# Mutating a minibinder against a DUF559 domain-containing protein

The target was a DUF559 domain-containing protein from Betaproteobacteria.

Target sequence: MQRISPQSRNFSRQLRSKMTDAESHLWRRLRGRQIDGLKFRRQHPVGKFILDFACIEVKLAIEVHGGQHGELLTSDRTRTEWLEQQGWKILRFWNNEVLQNTGDVVEQIHRTITVSLNLNTPSP

Starting binder sequence: QPIDEDDALYLEQFKEGLRFMIKQEGAEGAEEFFMRIIGSRPEDDEDGDPEEIARMKDYVSEIIEEAQ

Backbone model:
């Protein structure tokens, strides 16, 4: 009955692979090439960092924050600076923002992609 | 074998990140970290396909061996 070693391994894997409610909510809007046909991936590694969501083709990272983690201090600034030096654009949203204002979040992501795709066009 | 253009681009970014981590944290640290990340991917979507997970683990092992 207390033999949970295999279930503990699966449970631990599920815990590490589980998205928060907010991340799941956003992923359902990113997956399947729904935004301009671009492919988003989850848990994409860049250097020593793992991006919540990434579109490699335009180097766009999307991160969803719970707002209570202790990793928001210096390491967040260092993480952002390093990733930007590698050419990544980073969008950050709070959990409640994703859950309560999903349309606005998706629209901001879409606008950011549009800007990235139009950088080689010298139009106003 | 990976034939999807998007898979190839993803794979190159993955390998580049692993090689960078090896330089920053050493091969043992990098392998442990990347194996944990690969194992955390859910199996119920495109990135969590068991065959892809197995392939990614093989790539990690290959690159770690190459670095040693």
């Amino acid at each position: 009955m207390q033999r949970i070693s295999p279930q503990s391994r699966n449970f631990s894997r599920q815990l590490r692979s589980k998205m928060t409610d907010a991340e799941s909510h956003l992923w359902r809007r990113l997956r399947g090439r729904q935004i301009d046909g671009l492919k988003f991936r989850r848990q994409h590694p860049v250097g020593k960092f793992i991006l919540d969501f990434a579109c490699i083709e335009v180097k766009l990272a999307i991160e969803v924050h719970g707002g209570q983690h202790g990793e928001l201090l210096t390491s967040d600034r260092t993480r952002t600076e390093w990733l930007e030096q590698q050419g990544w654009k980073i969008l950050r949203f709070w959990n409640n923002e994703v859950l309560q204002n999903t349309g606005d979040v998706v629209e901001q992501i879409h606008r950011t992609i549009t800007v990235s795709l139009n950088l080689n066009t010298p139009s106003p | 074998q990976p034939i999807d253009e998007d898979d190839a681009l993803y794979l190159e970014q993955f390998k580049e990140g692993l090689r960078f981590m090896i330089k920053q944290e050493g091969a043992e640290g990098a392998e442990e970290f990347f194996m944990r990340i690969i194992g955390s991917r859910p199996e119920d979507d495109e990135d969590g396909d068991p065959e892809e997970i197995a392939r990614m683990k093989d790539y990690v092992s290959e690159i770690i061996e190459e670095a040693q």

All structures and binding effects described here came from computation, and none was measured.

## Step 1: p.Phe14Ile/p.Glu25Arg

In the binder's first helix, Phe14 rested on target Pro45, while Glu25 had no steady partner. With these mutations, the binder likely ranked alongside the starting design, which remained the running best. The variant could not be placed reliably on the target, so whether isoleucine preserved the proline contact was unclear.

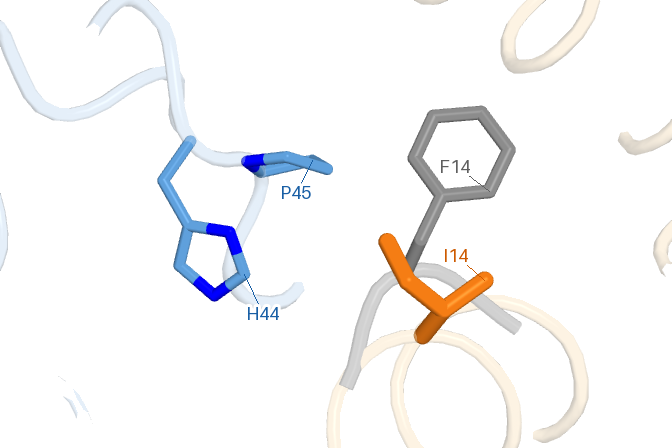
Binder p.Phe14Ile near target His44 and Pro45, with the old side chain gray, the new one orange and target residues blue. The close-ups each come from a single predicted structure, whose polar contacts are dashed; the text follows the consensus of the predictions, so the two can differ.

## Step 2: p.Arg36Val/p.Glu43Asp

Binder Arg36, in the second helix, grazed target Arg16, and binder Glu43, in the following loop, made no lasting contact. Predicted binding was diminished by the pair, which was dropped. No dependable model of the complex emerged to explain this. Valine's poor fit in helices may have contributed, but neither mutation was tested alone.

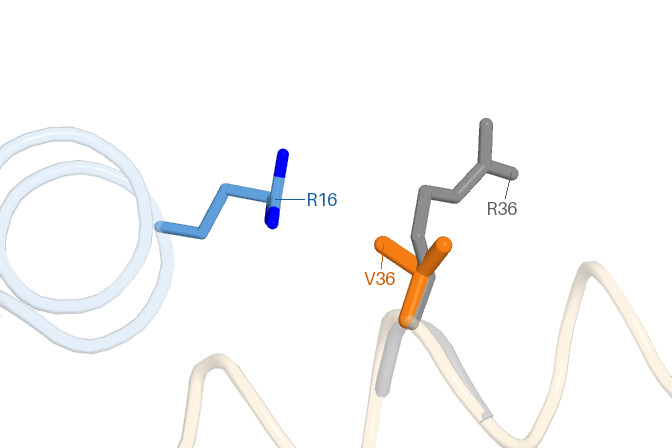
Binder p.Arg36Val near target Arg16, with the variant laid onto the earlier design's pose.

## Step 3: p.Gly17Gln/p.Arg41Ser

Binder Gly17, in the first helix, lightly touched target Gly47, and the binder's loop residue Arg41 brushed target Arg42. Edited this way, the binder was expected to bind less strongly, and the starting design stayed. The new pose was uncertain. Glutamine may have needed room that glycine did not, although losing the arginine could also have mattered.

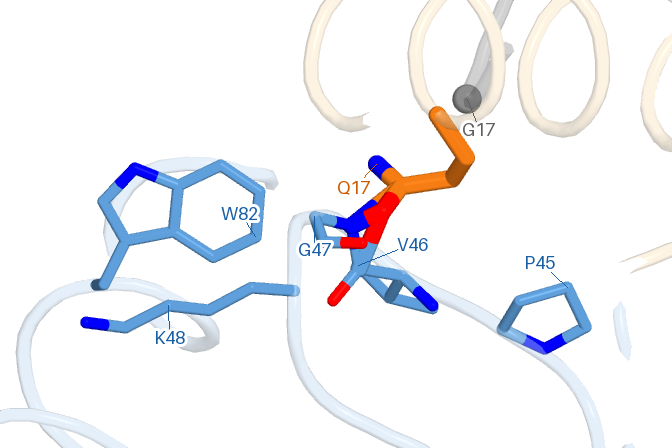
Binder p.Gly17Gln near target Pro45, Val46, Gly47, Lys48 and Trp82.

## Step 4: p.Phe20Ile

Phe20, in the binder's first helix, made only glancing contact with target Gly47 and Lys48. Upon this mutation, the complex was predicted to form far more readily, and the variant became the running best. Ile20 packed against both target residues, and the binder shifted position. The more compact, branched side chain probably settled against this loop better than the broad aromatic ring had.

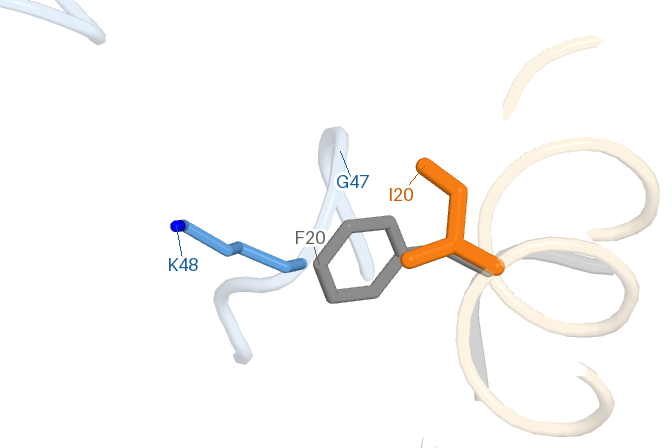
Binder p.Phe20Ile beside target Gly47 and Lys48, with the old binder laid onto the new pose.

## Step 5: p.Tyr10Phe/p.Met35Glu

Binder Tyr10, in the first helix, lay against target Arg41, His44 and Ile56. Binder Met35, in the second, had no steady contact. With both mutations, the binder likely ranked above the running best, and both were carried forward.

The pose shifted again. Phe10 retained target Arg41 and His44 and traded Ile56 for Pro45, while Glu35 just reached target Arg16. Binder Asp7 gained a salt bridge to target Lys39, and binder Phe33 gained packing against target Pro45 and Lys48. In exchange, binder Ile20, Phe34 and Glu46 lost their respective interactions with target Lys48, Pro45 and Arg33. Removing the hydroxyl may have let the ring sit nearer the nonpolar proline, though the credit could not be divided between the mutations.

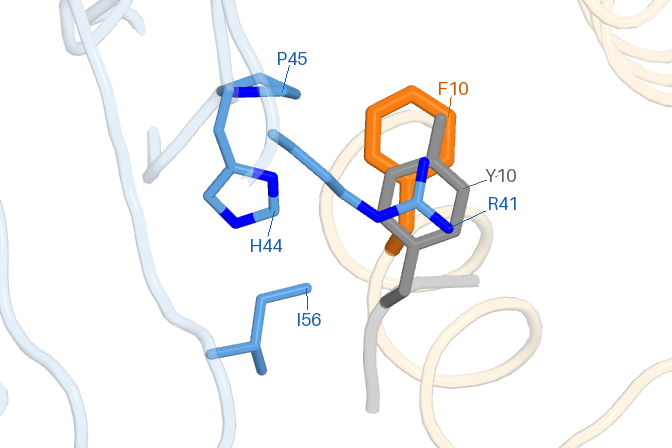
Binder p.Tyr10Phe among target Arg41, His44, Pro45 and Ile56.

## Step 6: p.Gln13Met/p.Glu46Leu

Binder Gln13, in the first helix, packed against target His44 and hydrogen-bonded to it. In the binder's loop, Glu46 formed a salt bridge with target Arg31 and a hydrogen bond to the target's Gly32 backbone. Modelled binding was diminished by these mutations, and neither was kept.

Met13 contacted target His44, Val46 and Trp88, but Leu46 only grazed target Arg31. Binder Asp45 gained contact with target Trp27, while binder Glu52 lost its salt bridge to target Arg41. The added nonpolar packing apparently did not repay the lost polar interactions.

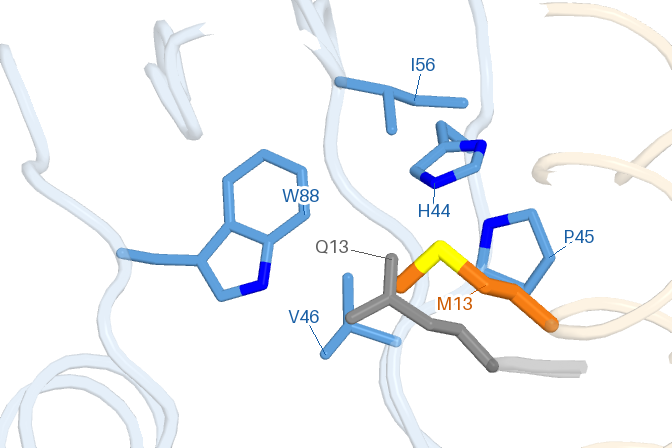
Binder p.Gln13Met among target His44, Pro45, Val46, Ile56 and Trp88.

## Step 7: p.Gln13Ser

Binder Gln13, with its packing and hydrogen bond to target His44, was now changed alone. So edited, the binder was expected to bind more strongly, and it became the running best.

Ser13 sat against target Pro45. Farther away, binder Ser40 gained a backbone-to-backbone hydrogen bond with target Ser17. Binder Asp47 hydrogen-bonded to target Trp27 and replaced binder Glu46 as a salt-bridge partner of target Arg31. The shorter side chain may have allowed better seating along the whole interface.

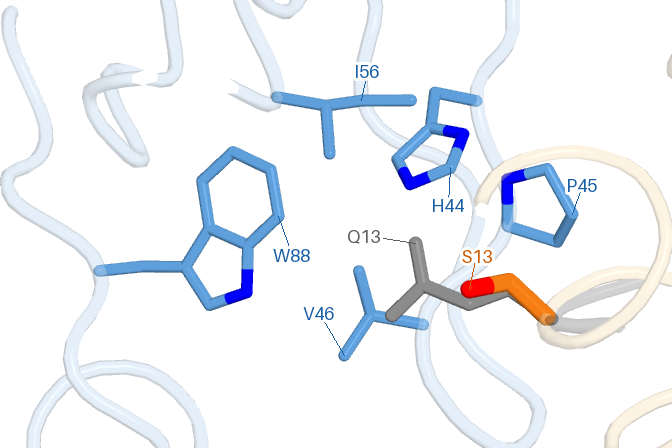
Binder p.Gln13Ser among target His44, Pro45, Val46, Ile56 and Trp88.

## Step 8: p.Met21Gln/p.Asp45Leu

Binder Met21, in the first helix, brushed target Lys48, and the binder's loop residue Asp45 formed a salt bridge with target Arg42. Upon these mutations, the complex was predicted to form far less readily, and both were discarded.

Gln21 still brushed the lysine, but Leu45 had no stable partner. Binder Phe33 lost its packing against target Lys48, and binder Asp47 its hydrogen bond to target Trp27. Binder Ser40 traded its backbone hydrogen bond with target Ser17 for one with Arg42. Removing a negative charge from beside a basic patch seemed the likelier cause, though it was not isolated.

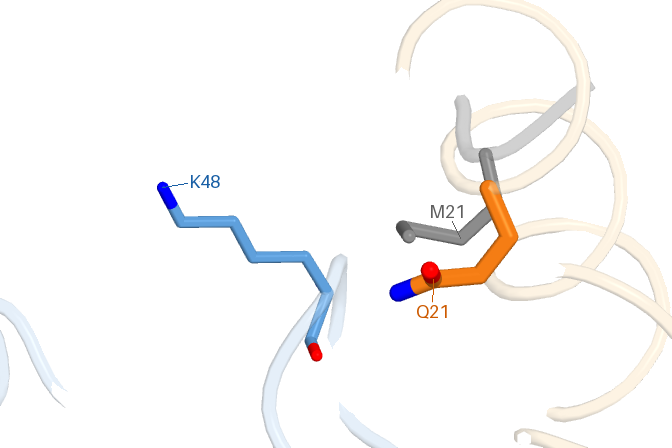
Binder p.Met21Gln beside target Lys48.

## Step 9: p.Phe10Ala/p.Ser13His

Binder Phe10 lay across target Arg41, His44 and Pro45, and binder Ser13 touched the same proline. With these mutations, the binder likely ranked alongside the running best, which was retained.

Ala10 kept only target Arg41, while His13 packed against target His44 and Ile56 and hydrogen-bonded to the former. Binder Ser40 lost its backbone bond to target Ser17. The new histidine ring may have made up for the ring removed one helical turn away.

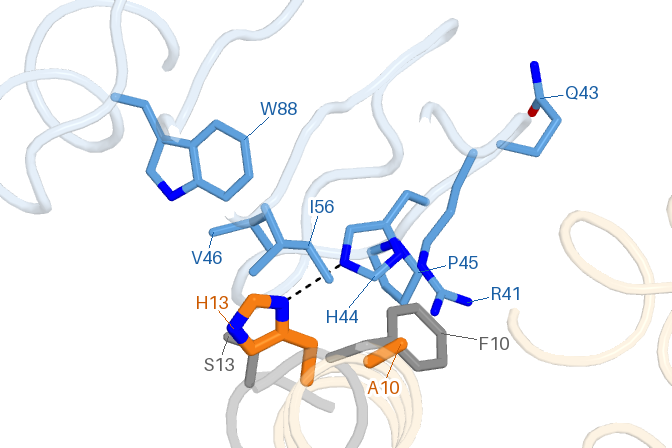
Binder p.Phe10Ala/p.Ser13His near target Arg41, His44, Pro45 and Ile56.

## Step 10: p.Asp6Asn

Asp6, early in the binder's first helix, leaned on target Lys39 and formed a salt bridge with target Arg41. Computed binding was essentially unaffected by the mutation, and Asp6 stayed. Asn6 kept the lysine contact and hydrogen-bonded to the arginine, suggesting that a similarly shaped polar group could serve here without a charge.

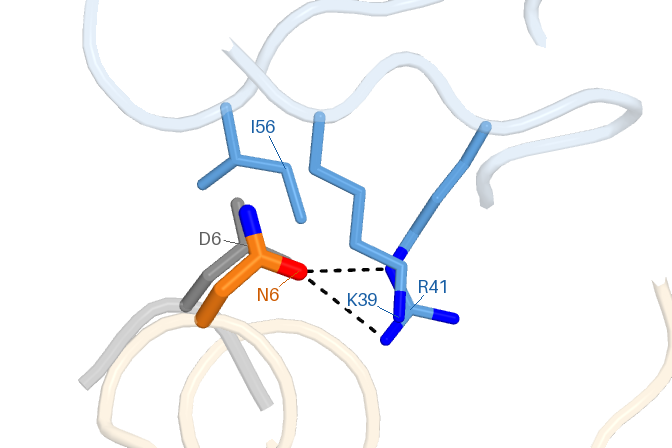
Binder p.Asp6Asn near target Lys39, Arg41 and Ile56.

## Step 11: p.Phe10Val/p.Arg41Trp

Binder Phe10 covered target Arg41, His44 and Pro45, while the binder's own Arg41 sat near the like charge of target Arg42. Edited at both sites, the binder was expected to bind far less strongly, and the variant was set aside.

No trustworthy pose was available to explain the loss. Alanine had been tolerated at binder position 10 alongside His13, so losing the ring was not always costly. Here it went unreplaced, and a branched valine in the helix or a bulky tryptophan in the loop may have added strain.

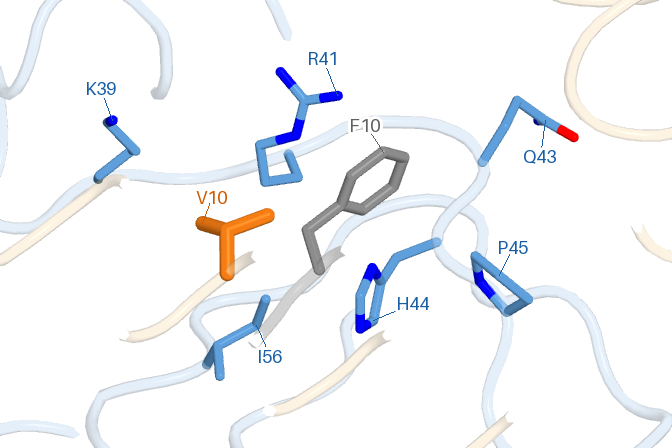
Binder p.Phe10Val near target Lys39, Arg41, His44, Pro45 and Ile56.

## Step 12: p.Phe10Tyr/p.Phe14His

Both binder phenylalanines rested on target Pro45, with Phe10 also contacting target Arg41 and His44. Upon these mutations, the modelled complex formed far less readily, and the running best stood. The new contacts could not be established. Both replacements were more polar, which may have been unfavorable around the proline, consistent with step 5.

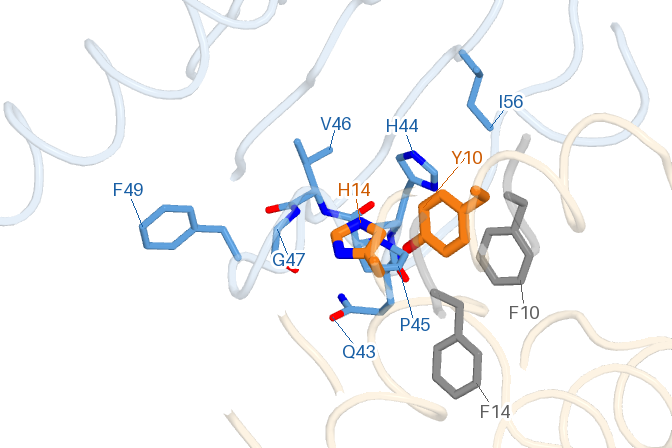
Binder p.Phe10Tyr/p.Phe14His near target His44, Pro45 and Ile56, with the variant laid onto the earlier design's pose.

## Step 13: p.Arg41Ser/p.Glu43Ser

In the binder's loop, Arg41 lay close to the positive charge of target Arg42, and Glu43 had no steady contact. With two serines there, the binder likely ranked below the running best, and neither was adopted.

Neither serine engaged the target consistently. Binder Ser40 lost its backbone bond to target Ser17, and binder Asp47 lost both its packing and its hydrogen bond with target Trp27. The original residues may have helped shape the loop, outweighing any relief from charge repulsion.

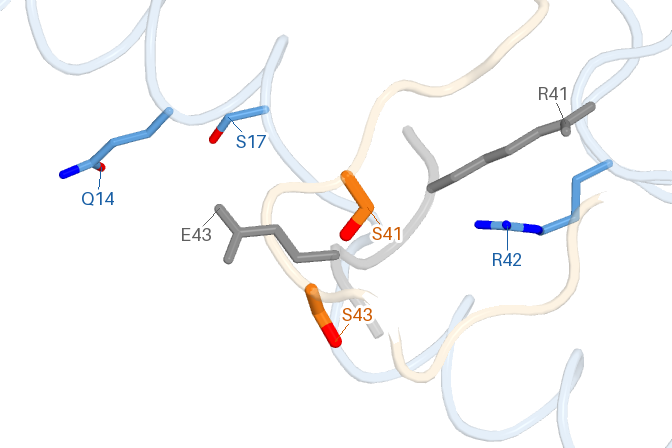
Binder p.Arg41Ser/p.Glu43Ser near target Gln14, Ser17 and Arg42.

## Step 14: p.Gly17Ser

Binder Gly17 was in faint contact with target Gly47. Predicted binding was greatly diminished by serine at this site, so glycine stayed.

The new serine hydrogen-bonded to the backbone of target Gly47, and binder Ser13 went from packing against target Pro45 to bonding with its backbone. Binder Ser40 and Asp47 lost their hydrogen bonds to target Ser17 and Trp27, respectively. Even a small side chain here probably disturbed the fit elsewhere.

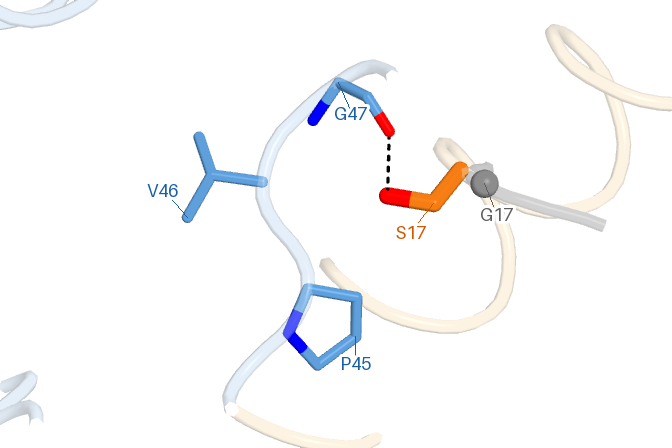
Binder p.Gly17Ser beside target Pro45, Val46 and Gly47.

## Step 15: p.Glu46Asp/p.Glu52Val

By now the binder's loop residue Glu46 had no steady partner, while Glu52, in its third helix, formed a salt bridge with target Arg41. Edited this way, the binder was expected to bind more strongly, and it became the running best.

Asp46 formed a salt bridge with target Arg31 and a hydrogen bond to the target's Gly32 backbone, whereas Val52 made no lasting contact. Binder Asp47 moved its salt bridge from target Arg31 to Arg42 and lost its hydrogen bond to target Trp27. The shorter acid may have matched the loop's charges to the arginines better, although valine's share remained unknown.

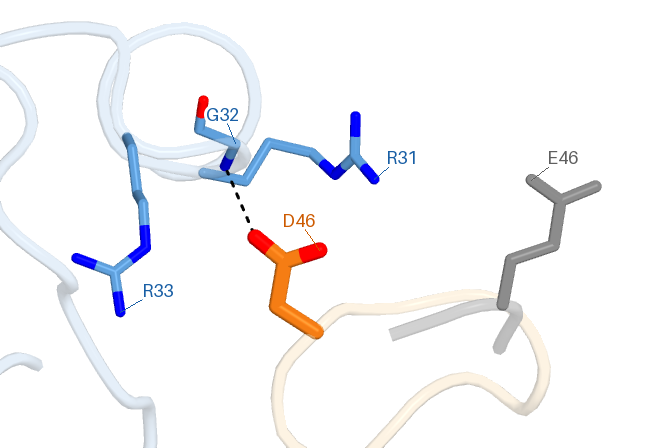
Binder p.Glu46Asp near target Arg31, Gly32 and Arg33, with the old binder laid onto the new pose.

## Step 16: p.Gly17Ser

This mutation was repeated on the updated running best, where binder Gly17 still only skimmed target Gly47. Upon the change, the complex was predicted to form less readily, and glycine was retained.

The serine packed against target Pro45 and hydrogen-bonded to the backbones of target Val46 and Gly47. The pose shifted, and binder Ser13 and Arg41 gained hydrogen bonds to the backbones of target Pro45 and Arg42. However, binder Ser13, Phe33 and Arg36 lost their respective packing against target Pro45, Lys48 and Ile50. The added hydrogen bonds apparently did not offset the disrupted packing.

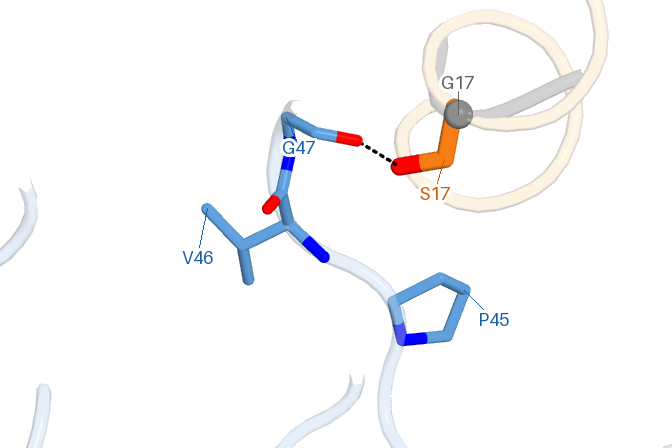
Binder p.Gly17Ser beside target Pro45, Val46 and Gly47, with the old binder laid onto the new pose.

## The resulting design

The overall best came from step 15 and carried p.Tyr10Phe/p.Gln13Ser/p.Phe20Ile/p.Met35Glu/p.Glu46Asp/p.Glu52Val. It ranked far above the start in predicted binding, with a confidently modelled interface.

Final binder sequence: QPIDEDDALFLESFKEGLRIMIKQEGAEGAEEFFERIIGSRPEDDDDGDPEVIARMKDYVSEIIEEAQ

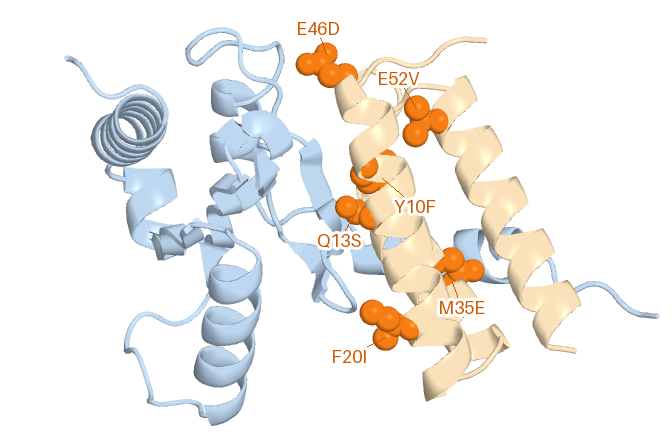
The whole final complex, with the target pale blue, the binder pale orange and side chains that differ from the start as orange spheres.

## What this target wants from a binder

The predictions favored largely nonpolar packing around target Pro45 and Ile50. Binder Phe10, Phe14, Phe33 and Ile37 surrounded the proline, with the last two also reaching target Ile50, while binder Leu9 covered target Ile56. Single mutations favored compact residues along the binder's first helix: isoleucine over phenylalanine at 20, serine over glutamine at 13, and glycine over serine at 17.

They also favored acids facing the target's basic residues. The binder's Asp45, Asp46 and Asp47 together engaged target Arg31, Arg42 and Trp27. Binder Asp6 and Asp7 met target Lys39 and Arg41, although asparagine served about as well at position 6.

The clearest thing to avoid was a side chain at binder position 17, even one that added hydrogen bonds. Paired mutations argued more tentatively against leucine in the acidic loop, more polar rings at binder positions 10 and 14, and replacing binder Arg41 merely because it sat near another positive charge.